# Fitting a nanobody to the helices and loops of MerD

The target is MerD, a helix-turn-helix transcriptional regulator from a gammaproteobacterium. The site poses a problem of mixed chemistry: aromatic and aliphatic side chains on its helices lie close to acids, amides and hydroxyl groups. A binder must cover the nonpolar surface while compensating any polar group that it strips of water.

Target sequence: MKAYTISRLARDAGVSVHIVRDYELRGLFRPCKCTTNGYRIYDKPCLQRLRFILAGKEAGLSLGELECLCKAMDDSDTEHFQRSVTRIRELLAQKIGLQRKFGRQLSALLPHVSRA

Starting nanobody, 125 residues: QVQLVESGGGSVQAGGSLRLSCAASGSTLETYEVGWFRQAPGKEREGVAALYYELGMKYYANSVKGRFTVSLDNAKNTVYLQMNSLKPEDTALYYCAAVPGVSLRRDRPESYDYWGQGTQVTVSA

Numbering is sequential along each chain and follows no antibody scheme. All structures and changes in binding are computed, and none has been checked by experiment.

## Tyr32→Ser

Tyr32→Ser, in the binder's first complementarity-determining region (CDR1), is predicted to stabilize the complex. Neither side chain makes a lasting contact with MerD, but binder Tyr59 now rests against target Thr78. The benefit may be indirect, perhaps through a change in how the loops settle. This variant becomes the running best.

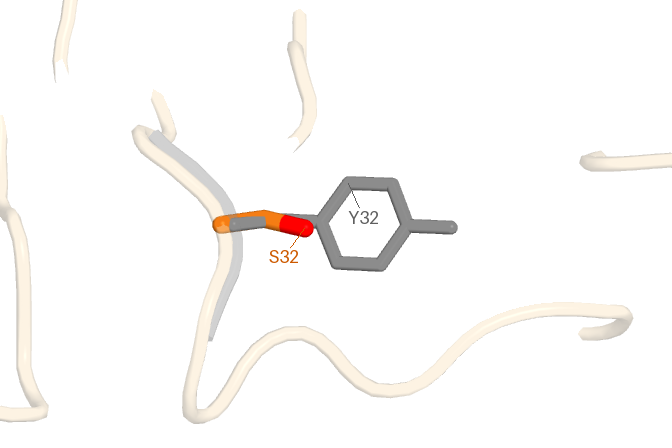
Tyr32→Ser, with the old side chain gray and the new one orange; target residues, blue in other close-ups, are too distant to be drawn. The close-ups each come from a single predicted structure, whose polar contacts are dashed; the description keeps to bonds found in a majority of the models.

## Tyr53→Trp, Glu54→Gly and Lys58→Leu

These CDR2 replacements greatly weaken predicted binding. In the running best, binder Tyr53 lies against target Pro45, while Glu54 and Lys58 only graze MerD. The variant cannot be placed reliably on the target, so contacts cannot identify the cause.

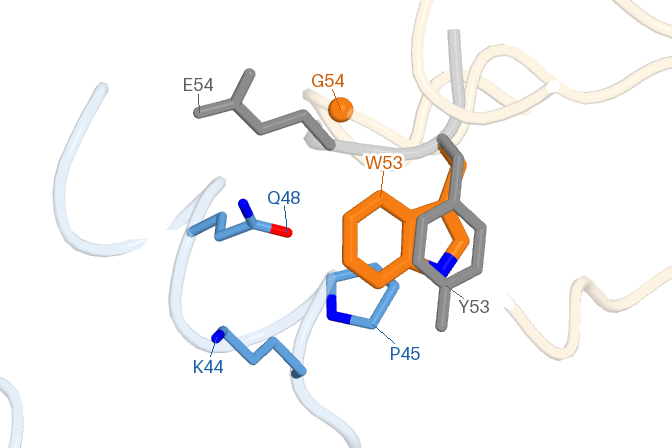
Tyr53→Trp and Glu54→Gly beside target Lys44, Pro45 and Gln48.

## Glu54→Phe

When Glu54→Phe is introduced into the running best, predicted binding declines. The glutamate only brushes target Pro45 and Gln48, whereas phenylalanine packs against Gln48 and forms a backbone hydrogen bond with it. Elsewhere, binder Tyr60 loses its backbone hydrogen bond to target Ser76, and binder Arg106 takes over from Asp107 against target Thr78. The local gain seems to come at the expense of fit farther away.

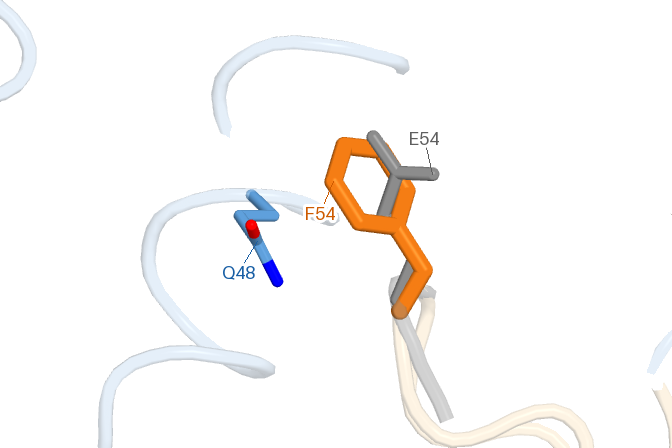
Glu54→Phe beside target Gln48.

## Leu55→Gln, Ser103→Tyr and Arg105→Leu

The expectation is that this combination weakens binding severely, and no dependable bound arrangement emerges. It removes binder Leu55, which nestles among target Gln48, Arg49, Phe52 and Met73, and CDR3's Arg105, which hydrogen-bonds to target Thr78. Binder Ser103 only skims target Phe81. Losing nonpolar packing or the hydrogen bond could be costly, but the effects cannot be separated.

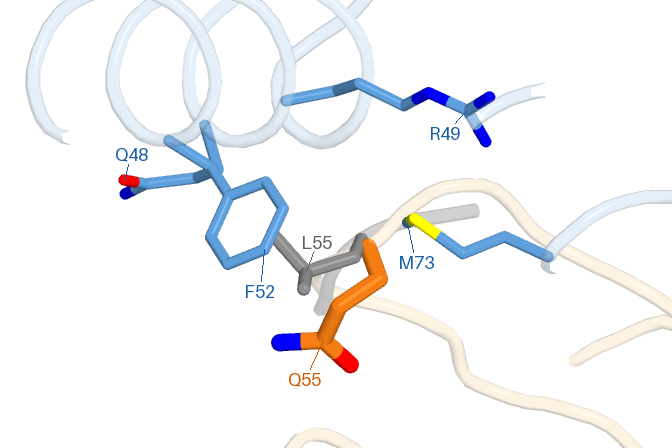
Leu55→Gln, superimposed on the earlier design's pose, with target Gln48, Arg49, Phe52 and Met73.

## Glu54→Asn, Leu55→Phe and Arg105→Gly

In the model, this variant looks like a much worse binder than the running best, and its position on MerD is uncertain. Binder Leu55 and Arg105 are again removed together. Phenylalanine keeps position 55 nonpolar but changes its shape, while glycine leaves no side chain to reach target Thr78. Any of the three replacements could be responsible.

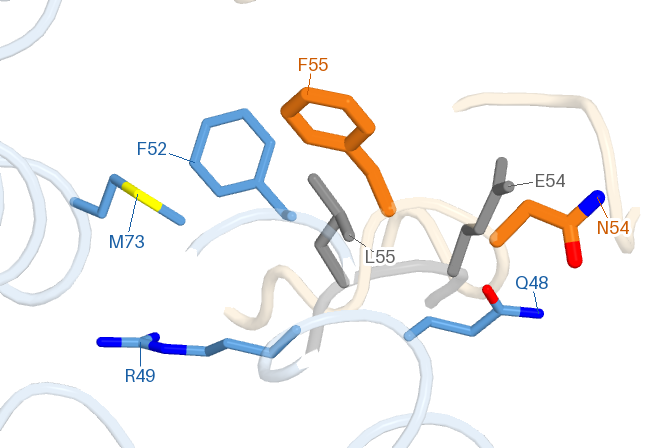
Leu55→Phe and Glu54→Asn with target Gln48, Arg49, Phe52 and Met73.

## Glu33→Thr, Glu54→Phe and Gly56→His

Modelling these replacements suggests better binding. Binder Gly56 scarcely reaches MerD, but histidine hydrogen-bonds to target Asp43, packs against Pro45 and Cys46, and makes a backbone hydrogen bond to Arg49. Imidazole suits such a patch, offering both a flat face and a hydrogen-bond donor. Binder Phe54 again engages target Gln48. In CDR1, position 33 has no steady contact before or after, and Glu30 loses its salt bridge to target Lys44.

Since Glu54→Phe alone is unfavorable, its companions apparently tip the balance. The contacts point to His56, although no variant isolates it. All three replacements join the running best.

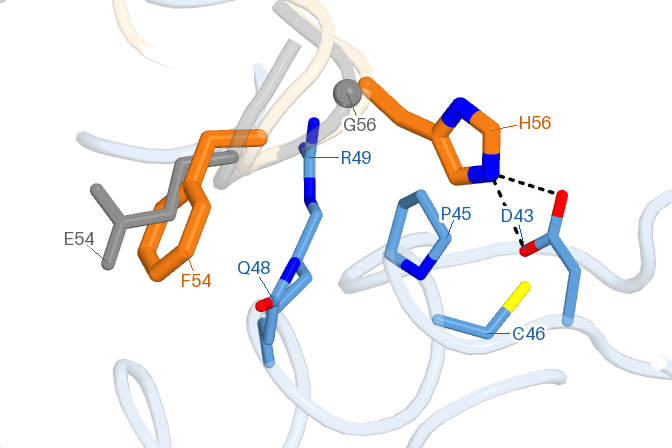
Gly56→His and Glu54→Phe with target Asp43, Pro45, Cys46, Gln48 and Arg49.

## Phe54→Leu

Phe54→Leu is predicted to destabilize the complex sharply. Leucine only grazes target Gln48, giving up both the packing and the backbone hydrogen bond, and binder Leu55 also loses that partner. New contacts, including a salt bridge from binder Arg108 to target Glu79, do not compensate. In this background, the aromatic ring appears to help seat CDR2.

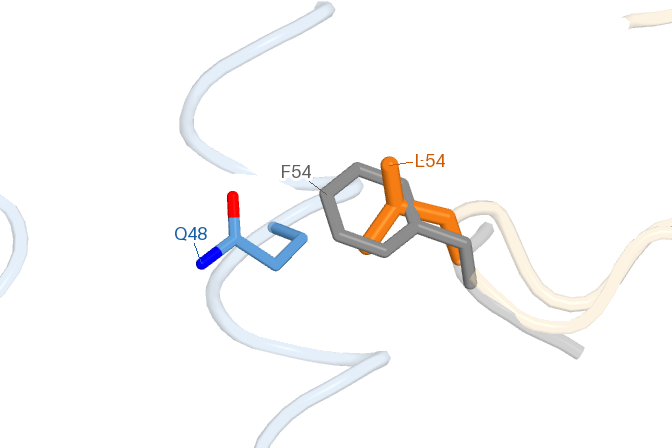
Phe54→Leu beside target Gln48.

## Tyr59→Trp and Arg105→Tyr

This pair greatly weakens computed binding. Binder Trp59 keeps tyrosine's packing against target Ser76 and Thr78 and adds a hydrogen bond to the Ser76 backbone. Binder Tyr105 bonds to target Gln82 but abandons arginine's contacts with Thr78 and Glu79. In CDR2, Phe54 and Leu55 lose their backbone hydrogen bonds to MerD, suggesting that the new rings shift the wider fit.

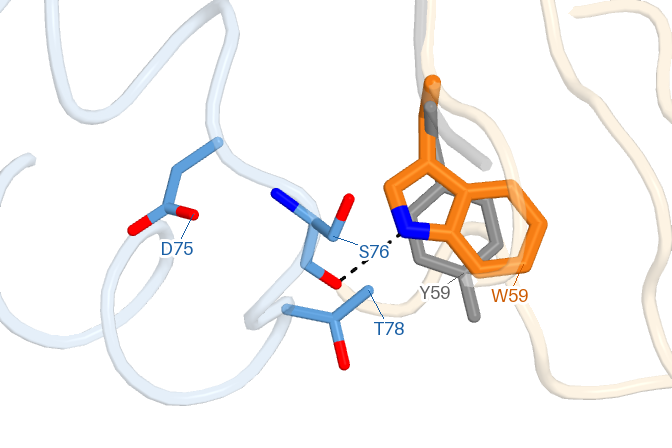
Tyr59→Trp with target Asp75, Ser76 and Thr78.

## Tyr59→His and Arg106→Val

When these replacements enter the running best, predicted binding falls steeply. Binder Arg106 hydrogen-bonds to the backbone of target Met73 and Asp75 and leans on Phe81, and the short valine does neither. Binder His59 takes up those backbone partners but gives up packing against target Ser76 and Thr78. CDR2's hold on target Gln48 also loosens. Recovering the hydrogen bonds apparently does not make up for these losses.

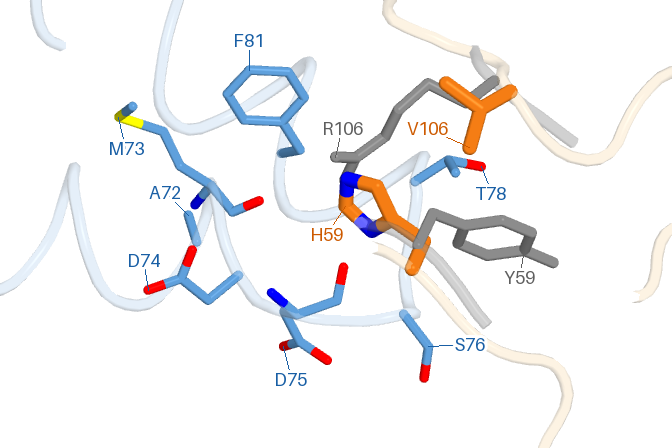
Tyr59→His and Arg106→Val with target Met73, Asp75, Ser76, Thr78 and Phe81.

## Glu30→Met and Tyr59→Trp

Much weaker binding is expected from this pair. Binder position 30 goes from brushing target Gln48 to having no steady contact, and binder Trp59 again bonds to the backbone of target Ser76. Binder Arg105 leaves target Thr78 to bond with Gln82, while binder Phe54 loses its backbone hydrogen bond. Both Trp59 variants thus disturb the same positions, which suggests, without proving, that indole is too bulky here.

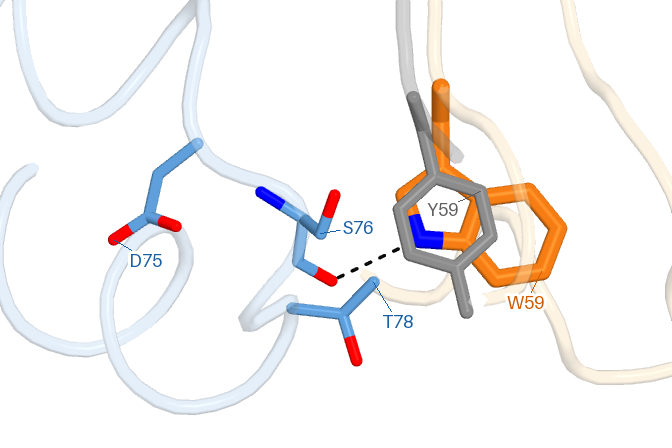
Tyr59→Trp beside target Asp75, Ser76 and Thr78.

## Pro100→Lys and Arg108→Lys

This CDR3 variant looks, by prediction, like a better binder than the running best. Neither position holds a contact with MerD before or after, so the interface does not explain the gain. Removing proline's backbone constraint might let the loop relax. Both lysines are carried forward.

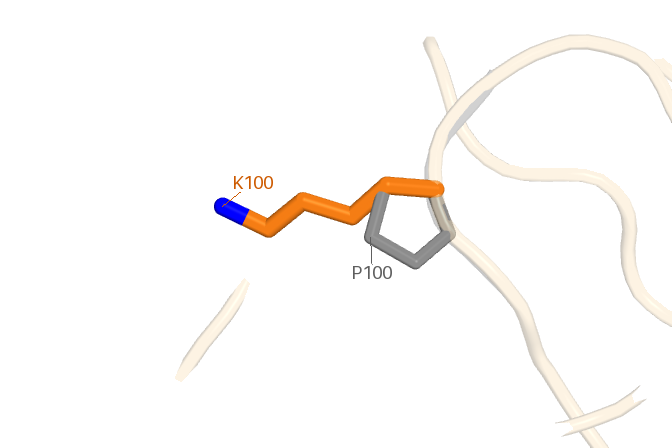
Pro100→Lys, with no target residue near enough to be drawn.

## His56→Phe, Leu104→Gln and Arg105→Gln

Computation suggests far poorer binding for this combination. Binder Phe56 still touches target Pro45 but has no side-chain donor for Asp43. Binder Gln104 trades leucine's packing against target Phe81, Gln82 and Val85 for a backbone hydrogen bond to Gln82, and binder Gln105 hardly reaches target Thr78. The salt bridge from binder Glu30 to target Lys44 returns, but seemingly cannot offset losses in both CDR2 and CDR3.

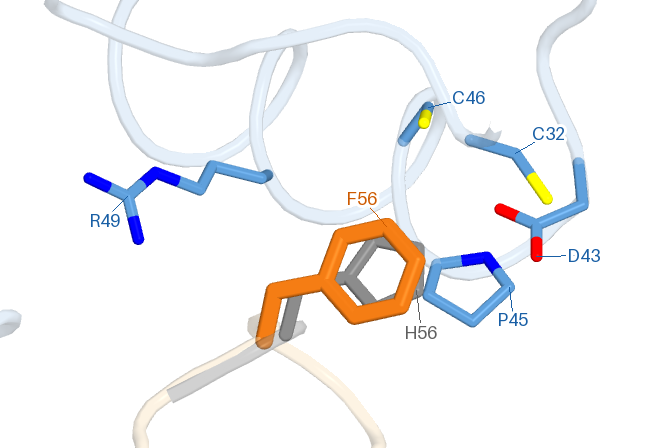
His56→Phe with target Cys32, Asp43, Pro45, Cys46 and Arg49.

## Val102→Met and Ser103→Phe

The predicted outcome of these CDR3 replacements is a much less stable complex. Like the original side chains, the larger ones only skim target Phe81, while binder His56 loses its backbone hydrogen bond to target Arg49. The added bulk gains no packing, though the contacts hardly explain so large a decline.

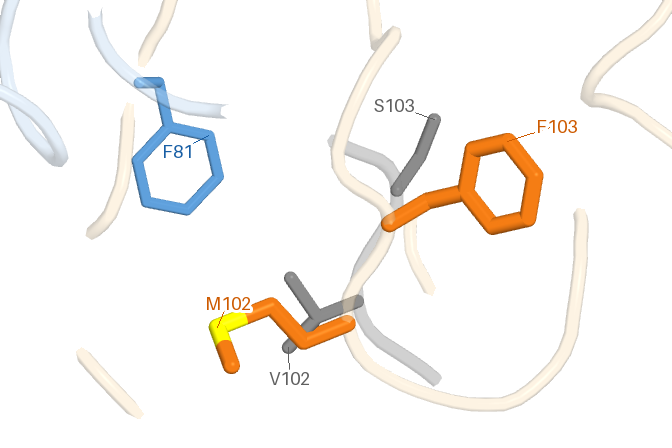
Val102→Met and Ser103→Phe beside target Phe81.

## Met57→Phe and Ser103→Asp

Together these replacements severely weaken modelled binding and leave no trustworthy placement on MerD. In the running best, binder Met57 fits against target Met73 and Phe81. A rigid ring may fit less readily than flexible methionine, or aspartate may bring unwelcome charge near that nonpolar patch.

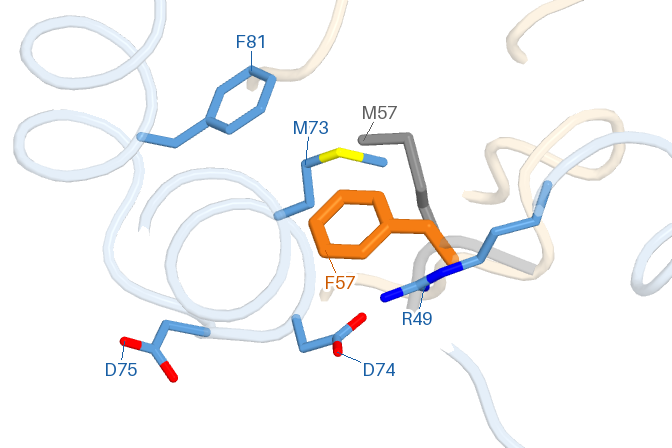
Met57→Phe with target Arg49, Met73, Asp74, Asp75 and Phe81.

## Tyr59→Glu

When Tyr59→Glu is introduced alone, predicted binding drops steeply and the bound orientation becomes uncertain. The replacement removes the ring that covers target Ser76 and Thr78. It may also set a carboxylate against target Asp74 and Asp75, adding repulsion to the loss of packing.

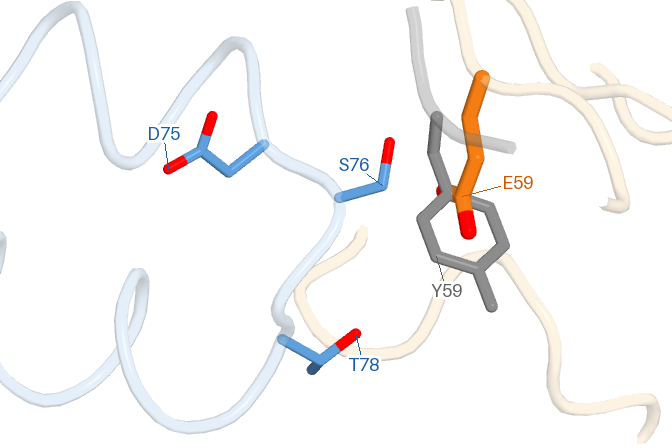
Tyr59→Glu with target Asp75, Ser76 and Thr78.

## The resulting design

The overall best carries Tyr32→Ser, Glu33→Thr, Glu54→Phe, Gly56→His, Pro100→Lys and Arg108→Lys. It is predicted to bind far better than the starting nanobody, with moderate confidence in the modelled interface.

Its sequence: QVQLVESGGGSVQAGGSLRLSCAASGSTLETSTVGWFRQAPGKEREGVAALYYFLHMKYYANSVKGRFTVSLDNAKNTVYLQMNSLKPEDTALYYCAAVKGVSLRRDKPESYDYWGQGTQVTVSA

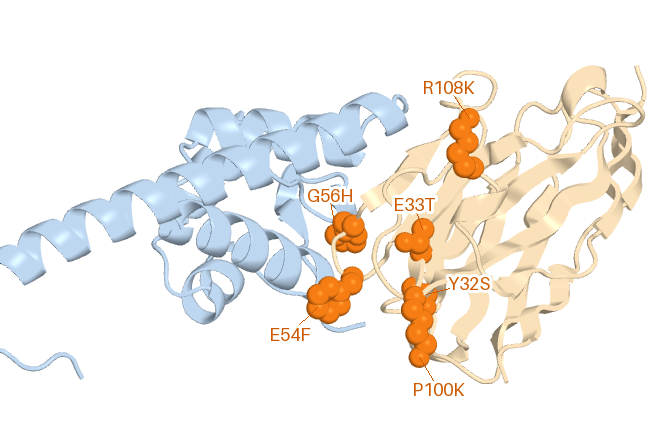
The whole complex, with MerD pale blue, the nanobody pale orange, and side chains that differ from the start as orange spheres.

## What MerD asks of a binder

The predictions favor an interface carried by CDR2 and CDR3. In CDR2, they favor Tyr53 against target Pro45, Leu55 against target Phe52, and Met57 against target Met73 and Phe81. A ring that can donate a hydrogen bond to target Asp43 appears to suit binder position 56, and Phe54 is favored in the company of Thr33 and His56. At binder position 59, every variant that replaces tyrosine fares much worse.

In CDR3, the favored design has nonpolar Leu104 against target Phe81 and Val85, with Arg105 and Arg106 as long hydrogen-bond donors to target Thr78 and the nearby backbone. Most of these preferences rest on grouped replacements and remain inferences. Positions without steady contacts also deserve attention, since changes there can improve predicted binding.

The predictions disfavor an acid at binder position 59, added bulk across positions 102 and 103, and new contacts gained at the cost of the existing hold on target Gln48 and Thr78.